User: What chemical problem does a minibinder face on the DUF2200 domain-containing protein from Bacillota?

Target sequence: MTRELKKMLFKDIFPLYVNKVERKGHTRQELIDMLNWLCGYDETDIKVCIDKNIDLETFFMDCPKLNPNRKNVTGTICNVKIQDIEDEMIQDIRIMDKLVDDIAKGKKKQIWKS

Starting binder: SPEREREARRQIRRLRRELREAKREYRRMRAAGLTDEDDSISGAFLDIEYYAAWLRNKFLGPEAQAALREIIDEAGKFQ

Predicted structure:
């Protein structure tokens, strides 16, 4: 199951992320701002990724600018230490998951300010 | 096809089992007065939610779609 992460469609993941942050009192805009910081997409680009059924592999391969400071994101998500993930694409997907979780928990400021 | 429908049912049964196990662990944690400090229990629900969403792209029949949506909605409540 874990290896199928690259084949997941962004259109199926984005609503799950929106639900997660909004359930905890955070906003869709905070999520979009995180994606812009992480990989350079703006809201128009995100709409295109959804409309074109882009999978997560393509989402990261074709992103405008993958932020090198994303490597400062550490900790555990889904029972895995992010820094221990060998496959860089899987690591980037889990970094995105962690950042969404941080937004939901009100923790995003540390990553964005550094 | 009947073969795809059987495969979808197998995958759905597996995910339902994983969901029950994750809920059991959640309840044990709550009963013991513990917190999910390393996110292991919430991570199990996230993985279930993700793989249910992935399966919805593979198994387009209405029964599979409804069951997988139910799994997504339920797993989301524990995050």

Advisor: The site is largely helical and mixes hydrophobic side chains with acidic and basic ones. A binder has to cover the greasy surface while compensating any polar groups it takes away from water. All structures and binding effects described here are computed, not measured.

User: Each mutant changes the binder and is compared with the template, the best design so far. What does tyrosine in place of Arg14 do?

Advisor: It gives a predicted loss, so the starting design remains the template. Arg14, in the binder's first helix, has no lasting contact with the target, and tyrosine only grazes the target's Met1. These contacts do not explain the loss.

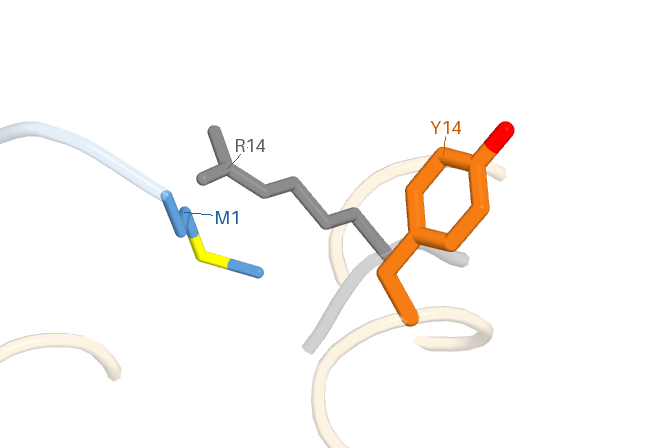
Tyrosine (orange) in place of the binder's Arg14 (gray), with the target's Met1 in blue. In every panel, a dashed line is a polar contact in that particular model; the description keeps to bonds found in a majority of the models.

User: What about isoleucine in place of Tyr50?

Advisor: That is expected to reduce affinity, and it is not kept. From the binder's second helix, Tyr50 nestles against the target's Leu5, Met8, Ile13, Leu16 and Asp97, and hydrogen bonds to Tyr17 and Asp97. Isoleucine meets only the target's Leu16 and Tyr17, and the binder shifts. Its Glu18 pairs with the target's Arg3 and its Ser42 bonds to the target's Lys105, but its Asp39 approaches the similarly charged target Asp102. A shorter, nonpolar side chain probably cannot satisfy this partly polar pocket.

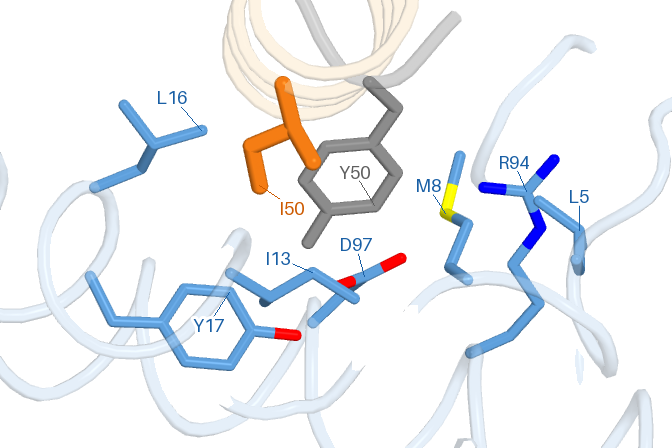
Isoleucine in place of Tyr50, with target residues including Leu16, Tyr17 and Asp97.

User: And glutamine in place of Glu49?

Advisor: This mutation is expected to help, and the mutant becomes the template. Both side chains lie against the target's Leu16 from the second helix, and a neutral amide may cost less than a carboxylate beside that hydrophobic group. Hydrogen bonds also appear elsewhere: a backbone bond between binder Asp36 and target Lys105, and a bond between binder Ser42 and target Asp101.

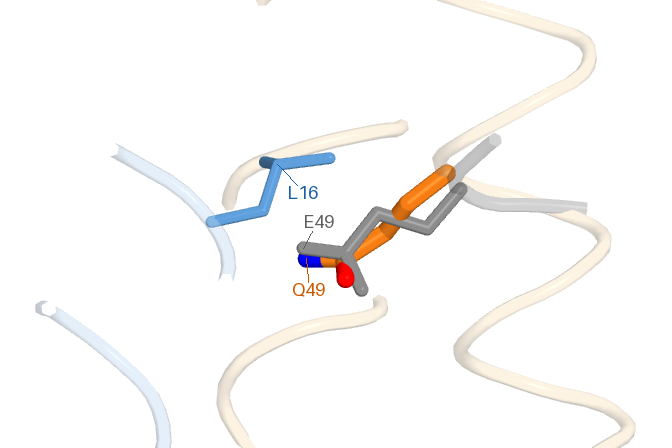
Glutamine in place of Glu49, with the target's Leu16.

User: How does lysine in place of Tyr50 fare?

Advisor: It is a predicted gain, carried forward with Gln49. Lysine gives up tyrosine's hydrogen bond to the target's Tyr17 and some packing, but still lies along the target's Met8 and Ile13 and forms a salt bridge with Asp97. Its hydrocarbon stem and charged tip seem to suit this pocket well enough to offset the target's nearby Arg94, which is also positive.

Elsewhere, the binder's Glu18 and Asp36 gain salt bridges to the target's Arg3 and Lys24, respectively. The binder's Gln79 loses hydrogen bonding, and its Trp54 parts from the target's Lys7.

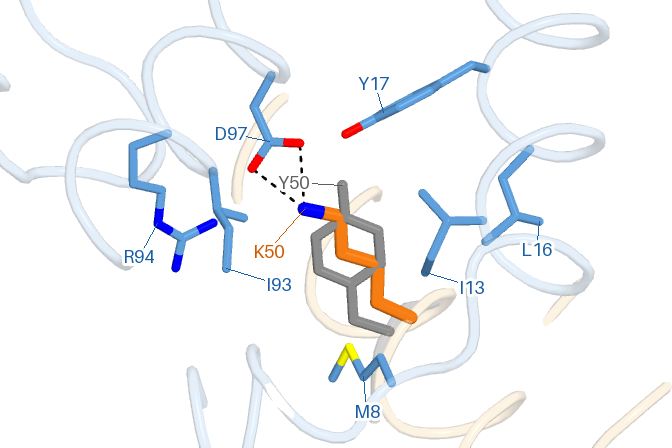
Lysine in place of Tyr50, with target residues including Met8, Ile13, Arg94 and Asp97.

User: What happens with glycine in place of Asp39?

Advisor: It is predicted to stabilize the complex and joins the template. Asp39, in the loop before the binder's second helix, forms a salt bridge with the target's Lys105 but sits near the target's acidic Asp101. Glycine only brushes these residues and the target's Ile77 and Cys78.

Its neighbors gain contacts: binder Glu37 makes a backbone hydrogen bond with target Lys105, binder Asp38 rests on target Thr76, and binder Ser40 bonds to target Asn79. The salt bridges from the binder's Glu18 and Asp36 disappear. Less repulsion, a more pliable backbone or both may let the loop settle better.

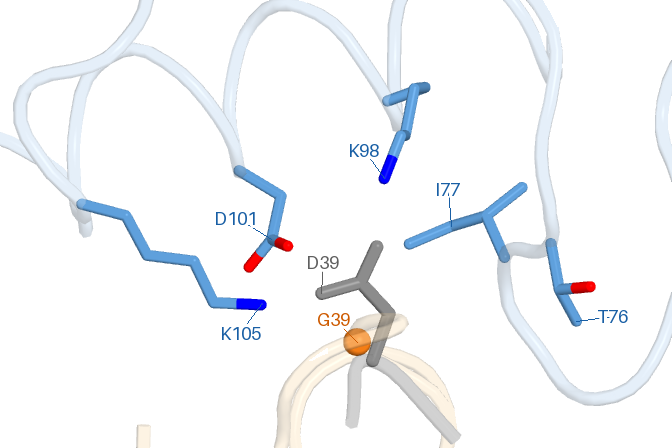
Glycine in place of Asp39, with target residues including Thr76, Asp101 and Lys105.

User: In the same loop, what about aspartate in place of Glu37?

Advisor: No real change in affinity is predicted, so Glu37 stays. The backbone hydrogen bond moves from the target's Lys105 to its Lys107, apparently an even trade.

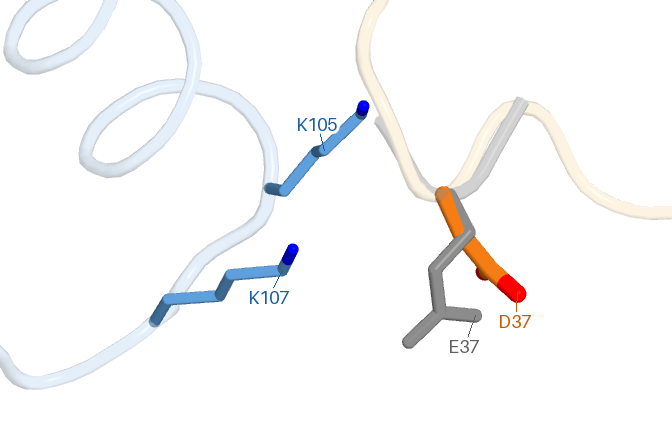
Aspartate in place of Glu37, with the target's Lys105 and Lys107.

User: What does tyrosine in place of Trp54 do?

Advisor: It is predicted to be harmless but offers no advantage, and the template keeps tryptophan. Trp54, on the second helix, covers the target's Glu4 and Met8. Tyrosine does the same and also reaches the target's Lys7, which suggests that a smaller ring is enough here.

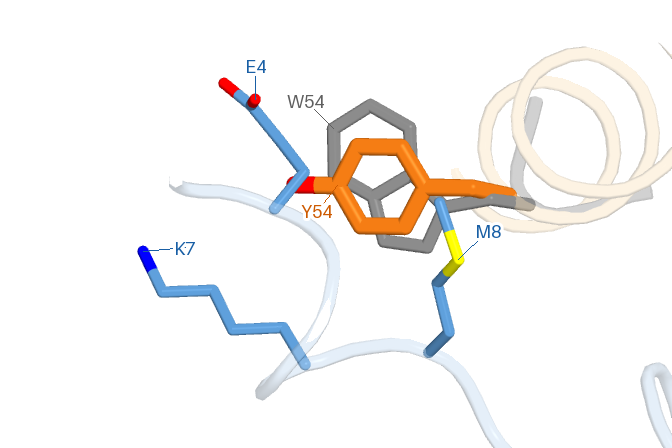
Tyrosine in place of Trp54, with the target's Glu4, Lys7 and Met8.

User: And alanine in place of Gln79?

Advisor: This is expected to enhance affinity, so Ala79 joins Gly39, Gln49 and Lys50 in the template. In this comparison, the binder's C-terminal glutamine leans on the target's Lys20 and has a backbone hydrogen bond with its Lys24. Alanine makes a backbone bond with the target's Arg23 instead, and another forms between binder Gly76 and target Asn19. A small side chain may let the tail lie more comfortably along the target's helix.

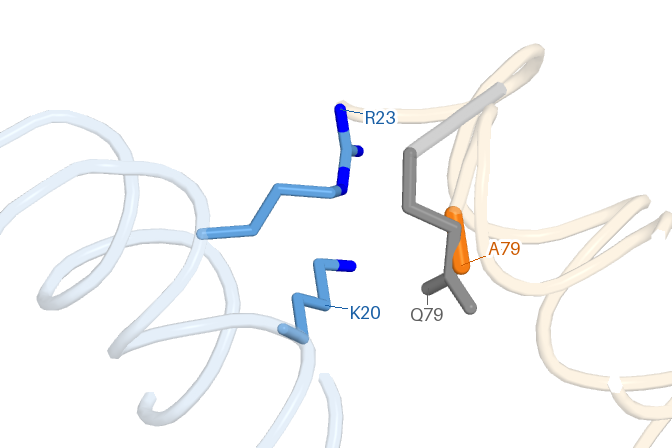
Alanine in place of Gln79, with the target's Lys20 and Arg23.

User: How about serine in place of Gln49?

Advisor: It is expected neither to help nor to hurt, and Gln49 remains. Serine still touches the target's Leu16, although the binder's Leu46 loses its contact with that residue. This fits the idea that losing glutamate's charge matters more here than side-chain length.

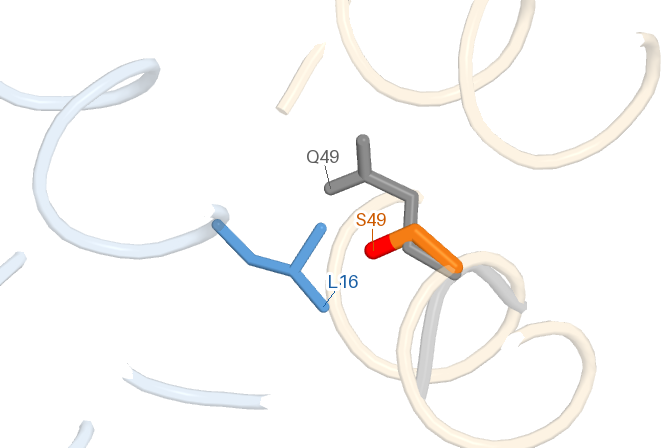
Serine in place of Gln49, with the target's Leu16.

User: What comes of histidine in place of Trp54?

Advisor: Predicted affinity is about the same, leaving the template unchanged. Histidine keeps the contacts with the target's Glu4 and Met8, reaches its Lys7 and adds a hydrogen bond to Glu4. Meanwhile binder Leu46 comes away from target Leu16. An extra hydrogen bond need not bring a net benefit, since polar groups give up water to form it.

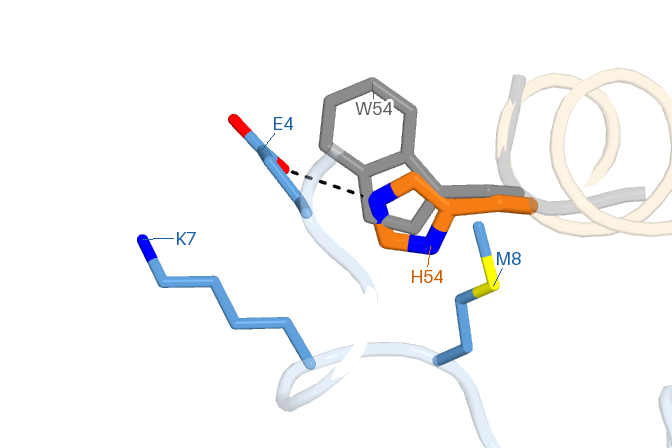
Histidine in place of Trp54, with the target's Glu4, Lys7 and Met8.

User: And arginine in place of Asn57?

Advisor: The mutation is predicted to be neutral and is not adopted. Asn57, on the second helix, hydrogen bonds to the target's Asp12. Arginine makes that a salt bridge and lies against the target's Leu9, but it also nears the target's positive Lys11. Attraction and repulsion may roughly cancel.

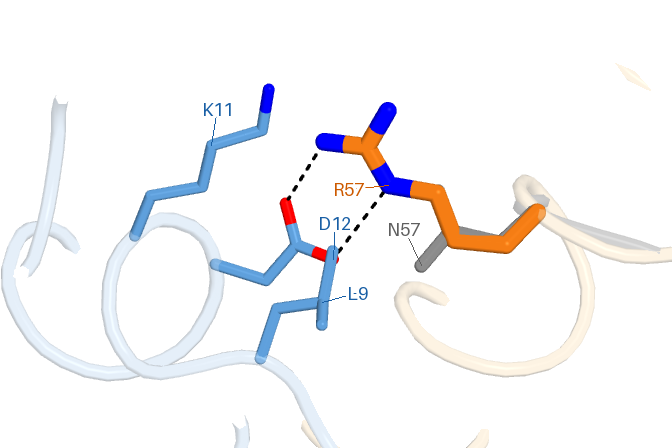
Arginine in place of Asn57, with the target's Leu9, Lys11 and Asp12.

User: What about serine in place of Glu37?

Advisor: There is no predicted gain or loss, and the template stands. Serine preserves the backbone hydrogen bond with the target's Lys105. With glutamate, aspartate and serine all comparable, this loop position seems to act mainly through its backbone.

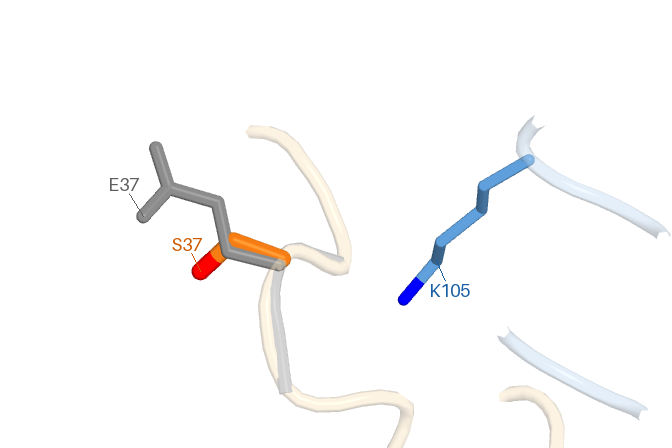
Serine in place of Glu37, with the target's Lys105.

User: How does tyrosine in place of Phe78 compare?

Advisor: It is expected to leave affinity much as it is, so Phe78 stays. Phenylalanine, in the binder's third helix, only skims the target's Arg23. The mutant makes a backbone hydrogen bond with that arginine, which apparently adds little.

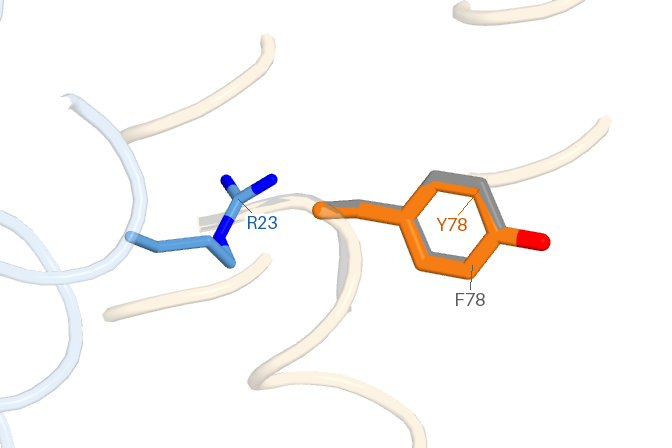
Tyrosine in place of Phe78, with the target's Arg23.

User: What does valine in place of Lys50 do?

Advisor: It is predicted to destabilize the complex, and lysine is retained. Valine still touches the target's Met8 and Ile13 and avoids repelling its Arg94, but the salt bridge to Asp97 is gone, which is the likely cost. The binder's Ser40, Leu46 and Gly76 also lose their respective contacts with the target's Asn79, Leu16 and Asn19, while binder Asp38 gains a backbone hydrogen bond with target Lys98.

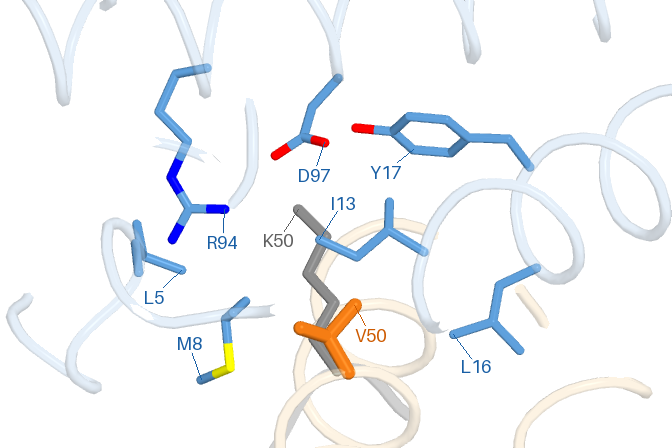
Valine in place of Lys50, with target residues including Met8, Ile13, Arg94 and Asp97.

User: And tryptophan in place of Phe78?

Advisor: This one is predicted to be harmless, with no benefit to carry forward. Like phenylalanine, the larger ring makes only glancing contact with the target's Arg23, so the extra surface seems to go unused.

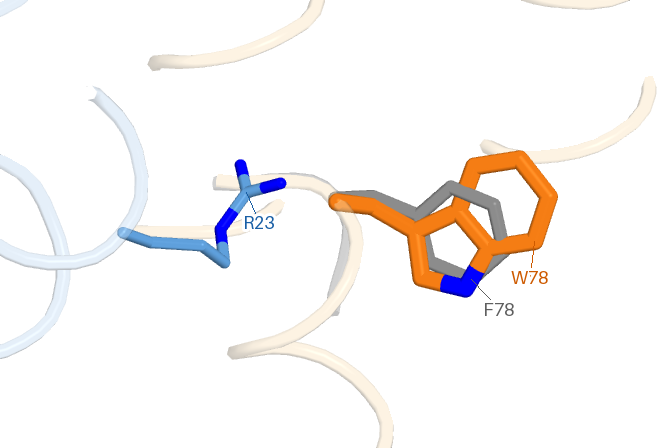
Tryptophan in place of Phe78, with the target's Arg23.

User: What happens with tyrosine in place of Asn57?

Advisor: The complex is predicted to be about as stable as before, and Asn57 stays. Tyrosine keeps a hydrogen bond to the target's Asp12 and rests against both that residue and Leu9. The binder's Ala53 loses its own contact with Asp12, so the packing may simply be redistributed.

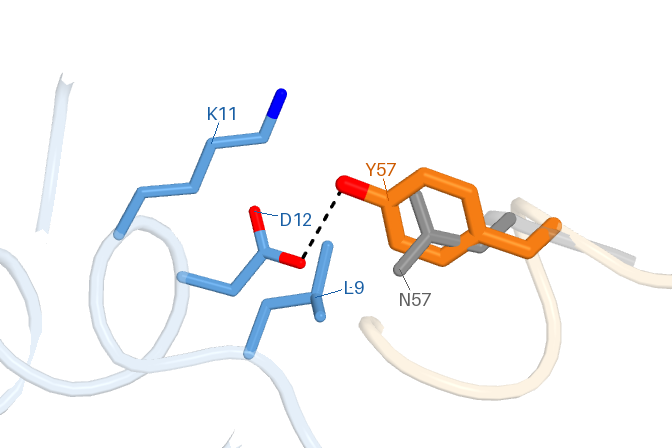
Tyrosine in place of Asn57, with the target's Leu9, Lys11 and Asp12.

User: With Ala79 now in the template, what does tyrosine in place of Trp54 do?

Advisor: Again it is expected neither to help nor to hurt, and tryptophan remains. As before, tyrosine holds on to the target's Glu4 and Met8 and adds Lys7. The altered tail does not appear to change what this position accepts.

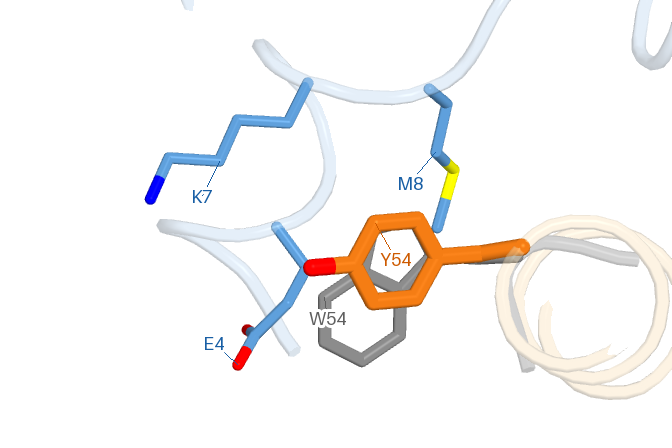
Tyrosine in place of Trp54, shown with Glu4, Lys7 and Met8 of the target.

User: How about isoleucine in place of Lys50?

Advisor: That is expected to hurt, so the template is unchanged. Isoleucine preserves the packing against the target's Met8 and Ile13 but cannot pair with its Asp97. As with valine, binder Asp38 gains a backbone bond with target Lys98, while the binder's Leu46 and Gly76 let go of the target's Leu16 and Asn19. More hydrophobic bulk seems no substitute for the charged tip.

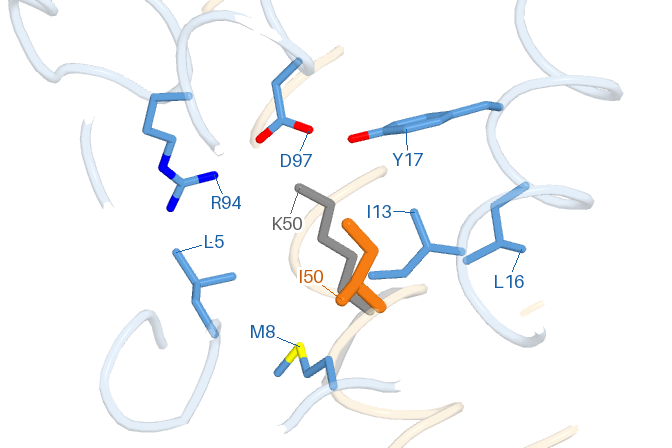
Isoleucine in place of Lys50, with target residues including Met8, Ile13, Arg94 and Asp97.

User: And asparagine in place of Lys50?

Advisor: It brings a large predicted loss, and Lys50 stays. Asparagine also touches the target's Met8 and Ile13 without engaging its Asp97. Binder Gly76 loses its bond with target Asn19, although the binder's Glu18 and Tyr51 pick up contacts with the target's Arg3. Asparagine is probably too short to reach the aspartate and too polar for its hydrophobic neighbors, which would explain why it fares worse than valine or isoleucine.

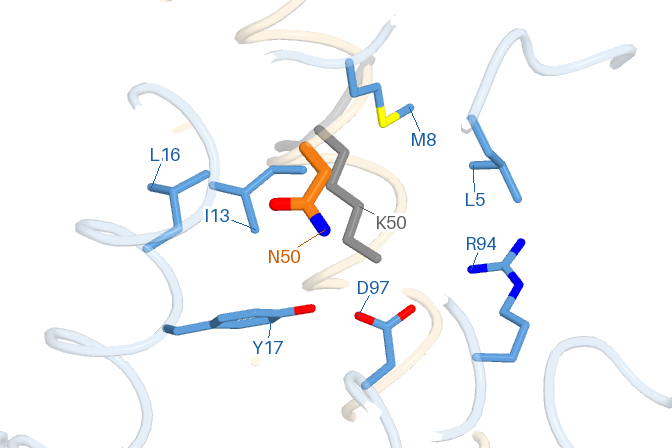
Asparagine in place of Lys50, with target residues including Met8, Ile13, Arg94 and Asp97.

User: Which design ranks best overall?

Advisor: It is the template with glycine in place of Asp39, glutamine in place of Glu49, lysine in place of Tyr50 and alanine in place of Gln79. Together they give a large predicted gain over the start, and the interface is modelled with confidence.

Its sequence: SPEREREARRQIRRLRRELREAKREYRRMRAAGLTDEDGSISGAFLDIQKYAAWLRNKFLGPEAQAALREIIDEAGKFA

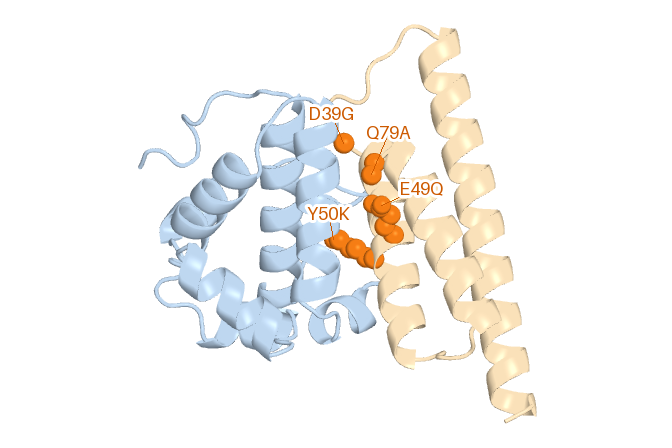
The whole complex, with the target in pale blue, the binder in pale orange and the side chains that differ from the start as orange spheres.

User: What does this target want from a binder?

Advisor: The predictions favor an interface built on the binder's second helix, with a long side chain at position 50 that passes the target's Met8 and Ile13 and engages its Asp97. Lysine does this best among the residues tried, ahead of tyrosine. Position 49 prefers a neutral residue beside the target's Leu16. Position 54 accepts several aromatic rings over the target's Glu4 and Met8, and position 57 accepts various hydrogen bond donors for its Asp12. The binder's Leu46, Asp47 and Tyr51 add contacts with the target's Leu16 and Tyr17, its Arg94 and its Met1, respectively, though no mutant tests them.

At the edges, the predictions favor glycine at 39 and alanine at 79, probably because they let the loop and tail form hydrogen bonds, often through the backbone. Positions 37 and 78 are indifferent to the mutations tried. The choices to avoid are tyrosine at 14, an acidic side chain at 39 or 49, and above all a residue at 50 that cannot engage the target's Asp97, particularly a short polar one.